# Minibinder design review: an Amphritea exonuclease domain-containing protein

The target is an exonuclease domain-containing protein from Amphritea: MNLICLDLEASGLGPHSYPIEVAWKSTAGQSDSFLINPDSVPGWDFWDEYAEELHNLCVSELREKGVTADVACQRLNEQLQGLDVLSDAWEFDSFWLSRLFEATGETMAFRLIGLPALLSPDELLTYKLICKGQWRQHRAMNDVDHIIEAVLRVHSDRDA

The starting minibinder has 94 residues: EVEDDEDVTIIAAYFRLDDDDDDRDRGYLLLFVLDEDGNLLYASWRDRDGDTHRVDLDRDDDGDYVDVYLADLGFDDDDDDYYESDRVTIEIER

Predicted structure:
């Protein structure tokens, strides 16, 4: 099964939130992850301290290690152009990707798809049970690894 | 169920409840997914553990309103100002 999965971390759960970490990985072994410096976008200043307790990223780390929003969009488009990319939280990742691409004025060159595009309703239930058994670190690449593992387990049950 | 993404619109709603006894302002991000005609396909919110929850929706016959229970938005702490059966009616406009 050839699969590309993406996950995001955001500044919090608010209407003015923005992405701060992006990761994607393919089952072919290709991957990327990076932080986004919120200072690169005017008005990206919403910060939810409770979200910070989950992802353990602070604003100073984003300023030090994060790429600009322009670079983030360019990397994603170059890497993922023309591909279907899986998200297990489609509406939220779509919302935050829209915030990112709107901020730079670039058009997203890849398509985000949700789990129902790949999994039946019964398989979605099995997927959720597998996810409850995983240790969540609330960092984008770790979450991507867990999503891929769960989808592949559900898919292998289909073949069996 | 969202099988393709070509003709959907996502609307963000943010709710804050005034809580005089809690110095932590709690807000909730609720996303509504609409088709190109403005019909609500579903709505979701995300808890602090990172899990996405679909909201049970009560629509009127026109589909312009949706009821969202406060318990579904995570207002189930020990605060005296909230009840799990309380709900918010949200009008959806194109």

The target site combines loop residues L13, G14 and P15 with a helical stretch carrying W90, E91, F92, F95, W96 and R99. Target E49, Y50 and E53 offer a more polar patch, and R111, P116 and A117 extend the surface.

All structures and binding outcomes here come from computation, and none is measured. Each design mutates the template, meaning the best design so far. The first template is the starting sequence, which cannot be placed reliably on the target.

## The binder's N-terminal loop and neighbouring sheet

The first design combines V2F and D47Y, and it ranks lower than the template. Binder position 2 lies in the N-terminal loop and position 47 in strand 3. Neither sequence has a dependable pose, so contacts cannot explain the difference.

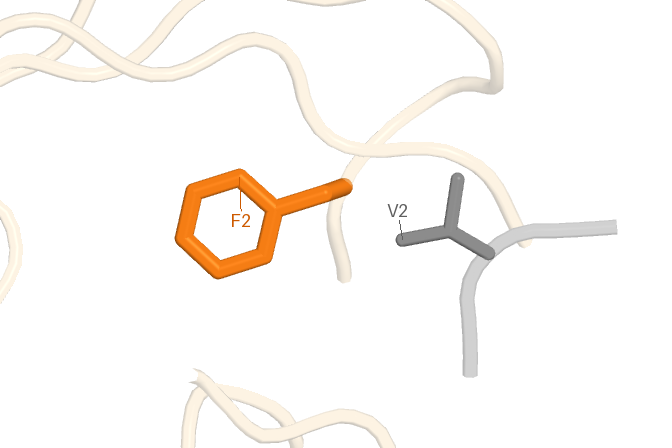
Close-up of V2F with the old binder laid onto the new pose, the old side chain gray and the new one orange; target residues, blue in other close-ups, are too distant to appear. These views use one predicted model apiece and draw its polar contacts as dashes; some don't hold up in repeat predictions, and the text doesn't count them.

D5S with G27N is predicted to bind better and becomes the template. The binder now takes a defined position, with its loop residue S5 hydrogen bonding to target R111 and its N27, in strand 2, grazing target L13. Either mutation could be responsible.

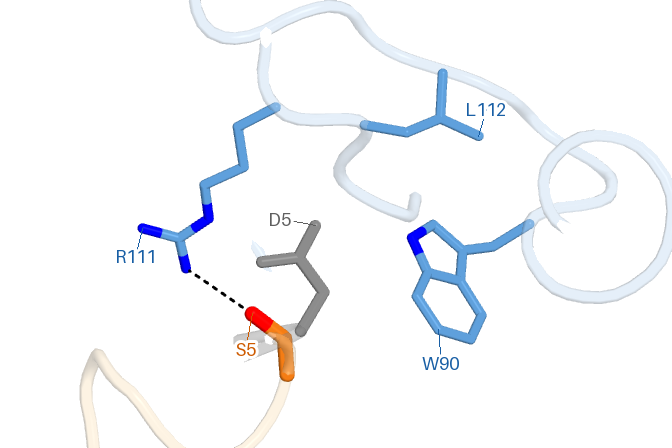
D5S with target W90, R111 and L112.

R24I together with L31F ranks far lower. In the template, binder loop residue R24 rests against target Y50, while L31 in strand 2 meets target E91, F92 and F95. The mutant has no reliable placement. A phenylalanine ring may crowd the target's aromatics, but removing the arginine could matter as much.

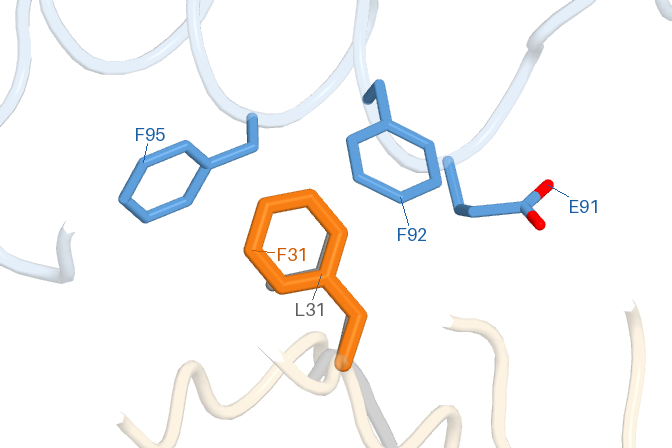
L31F with target E91, F92 and F95.

R16E leaves predicted affinity about the same, and the template is kept. Neither side chain at this strand 1 position makes a lasting contact with the target, which probably explains why reversing the charge matters so little.

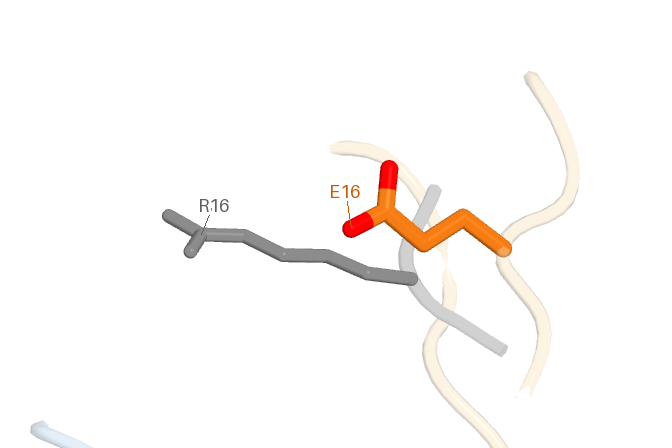
R16E, with no target residue near enough to be drawn.

## The surface around target L13, F92 and F95

With L29Y and R48M, the modelled interaction gets much weaker. Binder L29, in strand 2, lies against target L13, G14, P15, F92 and F95, and binder loop residue R48 leans on target Y50. After the mutations the pose is uncertain, and their effects cannot be separated.

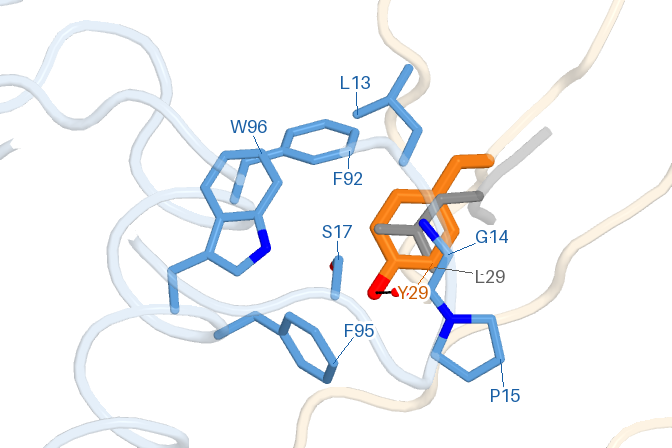
L29Y with the target loop around L13 and the aromatics F92, F95 and W96.

A12P paired with R46I ranks far higher, and both are carried forward. In binder strand 1, proline keeps alanine's contacts with target P15 and F95. In strand 3, isoleucine keeps arginine's contacts with target L13 and F92, though it misses W96 in this model. Binder T52 also gains contact with target A89, while binder R54 loses its salt bridge to target E91. A branched hydrocarbon may suit this nonpolar surface better than a charged chain, and proline may stiffen the backbone, but neither mutation is tested alone.

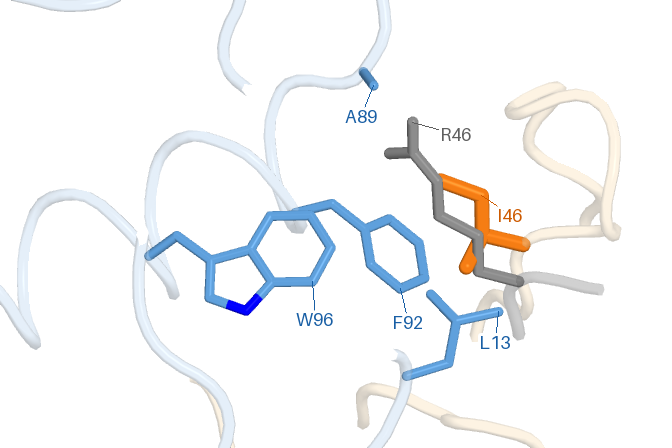
R46I with target L13, A89, F92 and W96.

L29Y, now on its own, is predicted to bind worse. Leucine in this template reaches target L13, G14, F92, F95 and W96. Tyrosine adds P15 and a hydrogen bond to the G14 backbone but gives up F95 and W96. Binder S44 also loses its hydrogen bond to target E91 and its contact with F92. The new polar bond apparently cannot replace leucine's fit among the rings.

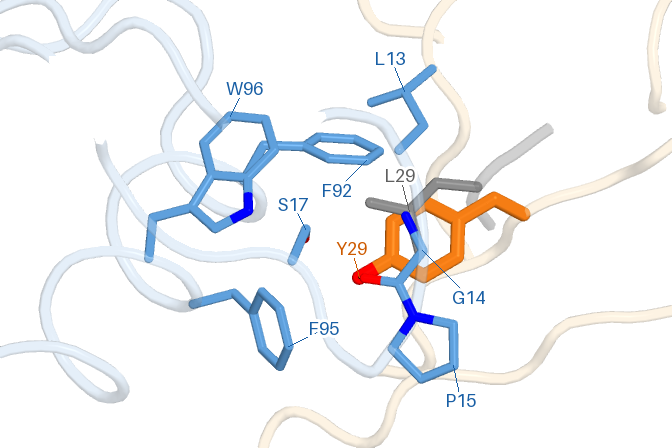
L29Y with target residues including G14, P15, F92, F95 and W96.

Predicted affinity is lower for R26W with L29D. Binder position 26, in strand 2, has no persistent target contact before or after. Aspartate at 29 retains only target L13, and a short, charged side chain is probably a poor match for the aromatic surface. Binder S44 loses target F92 as well. The design falls behind despite new salt bridges from binder D4 and R54 to target R111 and E91, respectively.

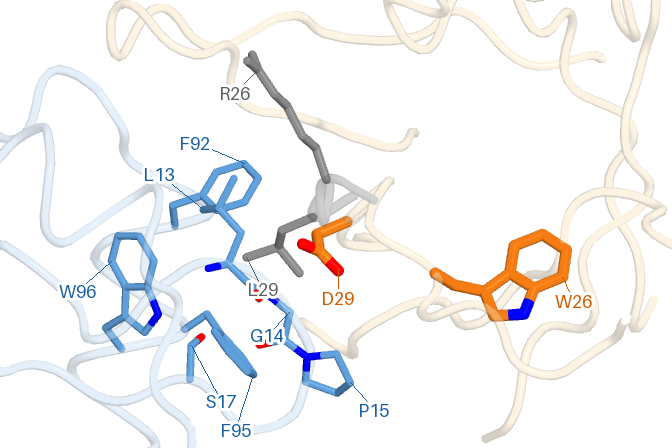
L29D and R26W, with target residues including L13, F92, F95 and W96.

## Binder strand 3 and target E91

E1Q with S44A ranks about level with the template and is not adopted. At the binder's N-terminus, glutamine reaches target P116, whereas glutamate has no regular partner. In strand 3, alanine stays against target E91 but loses serine's hydrogen bond to it, along with the F92 contact. The salt bridge from binder R54 to E91 returns. These gains and losses may cancel, or each may be small.

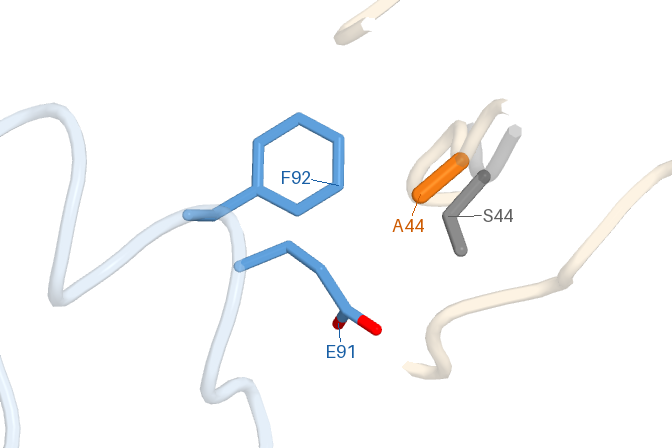
S44A with target E91 and F92.

The single mutation W45F makes the modelled interaction stronger and joins the template. Both rings at this strand 3 position only brush target F92, so direct contact does not explain the gain. Elsewhere, binder S5 settles against target W90, binder Y14 hydrogen bonds to target R99, and binder N27 meets target L13. Contacts from binder P12, L29 and T52 to target P15, G14 and A89, respectively, disappear. The smaller ring may let the sheet sit a little differently.

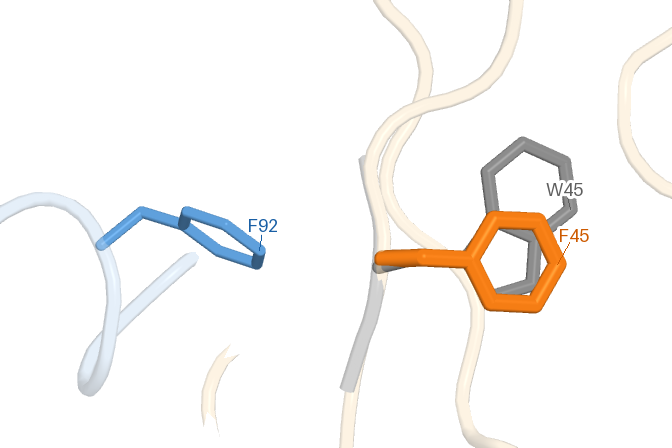
W45F with target F92.

## The aromatic patch and its rim

R24Y plus L29G is predicted to bind far worse. In the current template, binder R24 forms salt bridges with target E49 and E53 and lies against Y50; tyrosine holds none of these. Glycine at 29 only skims target L13 and F92 and loses F95 and W96. Binder Y14 also lets go of target L13 and R99. Lost charge pairing and lost nonpolar packing are both plausible causes.

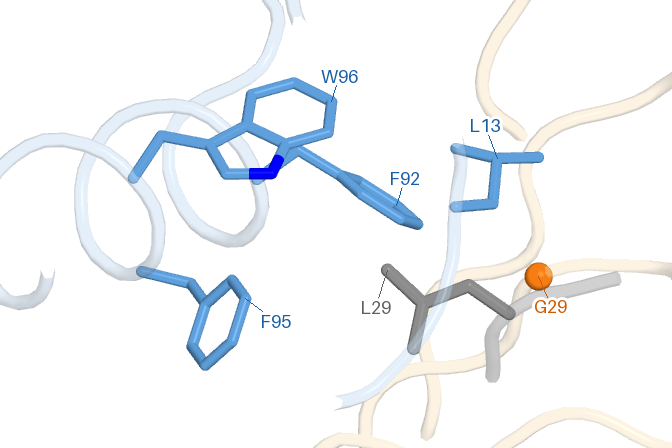
L29G with target L13, F92, F95 and W96.

The design carrying S5F and Y28L ranks far lower. Binder F5 contacts target W90, as serine does, while leucine at 28 in strand 2 loses tyrosine's faint touch on target L13. The pose shifts: binder Y14 parts from target L13 and R99, and binder R24 from target E49, although contacts with target G14, P15 and R111 appear. Extra bulk at 5 or altered support within the sheet could drive the movement.

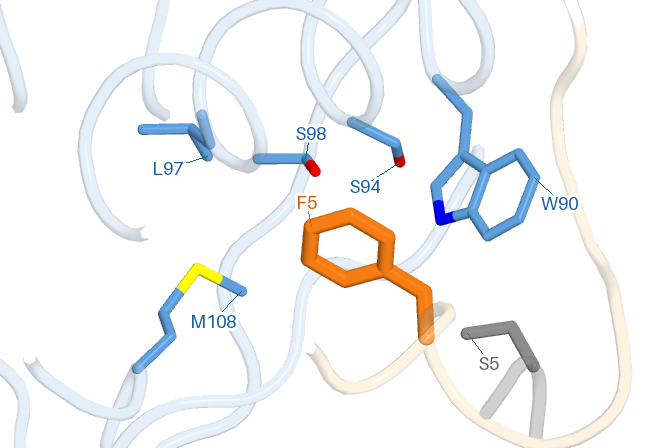
S5F, with the old binder laid onto the new pose, beside target W90, S94, L97, S98 and M108.

E3Y combined with S44A weakens the modelled interaction. Tyrosine gives binder loop position 3 a contact with target P116 that glutamate lacks. Alanine at 44 remains against target E91 and F92, without the hydrogen bond. Also lost are the hydrogen bonds from binder Y14 to target R99 and from the binder D49 backbone to target H138, plus a contact that binder I46 makes with target W96 in this template. Since the earlier design with S44A is neutral, the missing hydroxyl may not be the whole explanation.

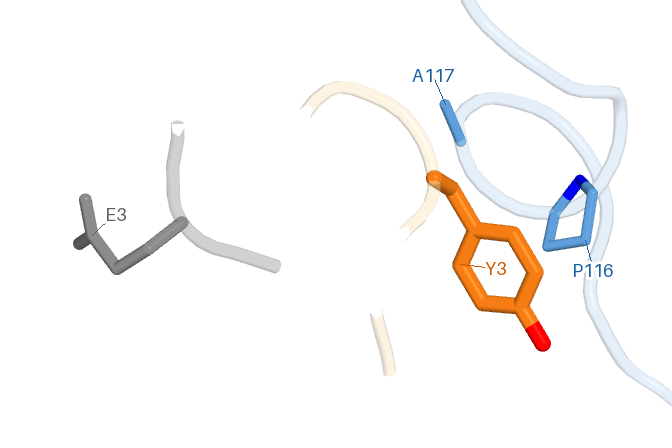
E3Y, with the old binder laid onto the new pose, beside target P116 and A117.

For V8D with P12V, predicted affinity is much lower. Binder loop residue V8 sits against target W90, which aspartate hardly reaches. Valine at 12 keeps target F95 and adds P15, yet binder Y14 loses target L13 and R99, and binder N27 loses target G14. A charge beside the tryptophan may be costly, and so may the loss of proline's backbone constraint.

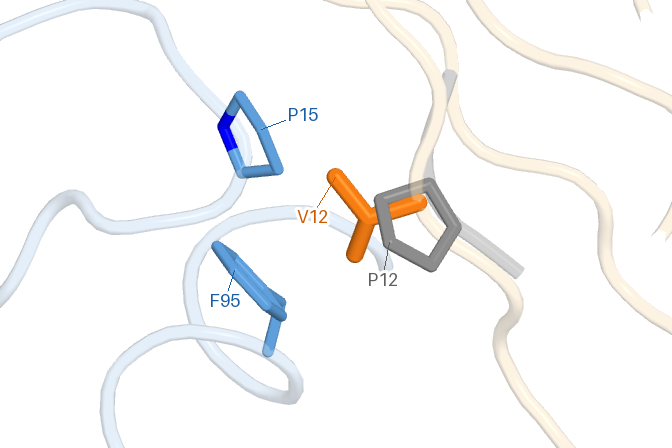
P12V with target P15 and F95.

Y14F with L29A ranks lower. In binder strand 1, phenylalanine keeps target L13, G14 and P15 and adds F95, but has no hydroxyl to bond with R99. Alanine at 29 holds target L13 and F92 while falling short of F95 and W96, and binder L31 loses F95 too. New hydrogen bonds to target D48 and Y50 apparently do not make up for these losses.

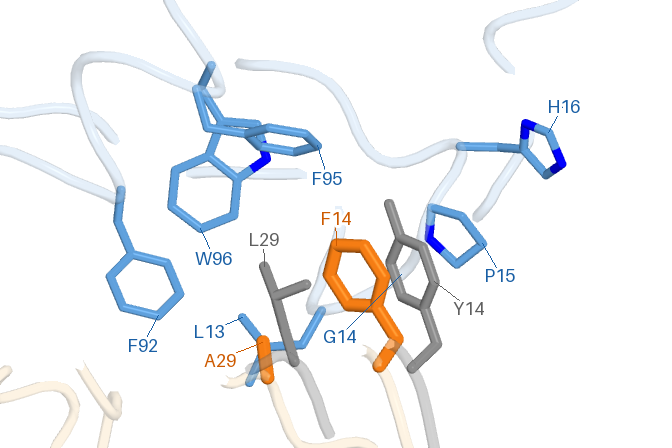
Y14F and L29A with the target loop from L13 to H16, and F92, F95 and W96.

## The whole interface

The best design overall is the template established by W45F, carrying D5S, A12P, G27N, W45F and R46I. It ranks far higher than the start, and its interface is predicted with confidence.

Its sequence is: EVEDSEDVTIIPAYFRLDDDDDDRDRNYLLLFVLDEDGNLLYASFIDRDGDTHRVDLDRDDDGDYVDVYLADLGFDDDDDDYYESDRVTIEIER

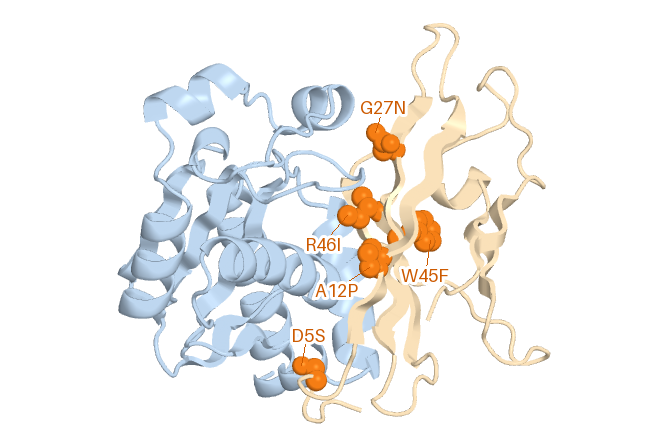
The final complex, with the target pale blue, the binder pale orange and the side chains that differ from the start as orange spheres.

The predictions favor a sheet that presents mostly aliphatic side chains to target L13, F92, F95 and W96, here through binder P12, L29, L31 and I46. Leucine at 29 has the most support: every design replacing it ranks lower, although only tyrosine is tested alone. Binder V8 and I10 extend the nonpolar face to target W90, and phenylalanine is preferred to tryptophan at binder position 45.

Around that face, the favored model places matched polar groups: binder Y14 at target R99, binder R24 at target E49 and E53, and binder S44 and R54 at target E91. Their individual contributions remain untested.

On the evidence of paired mutations, the predictions argue against acidic residues at binder positions 8 and 29, phenylalanine at 5 or 31, and removal of R24. Added contacts with target P116 come with no overall gain. Above all, they favor keeping the aromatic patch covered over trading that packing for extra polar bonds.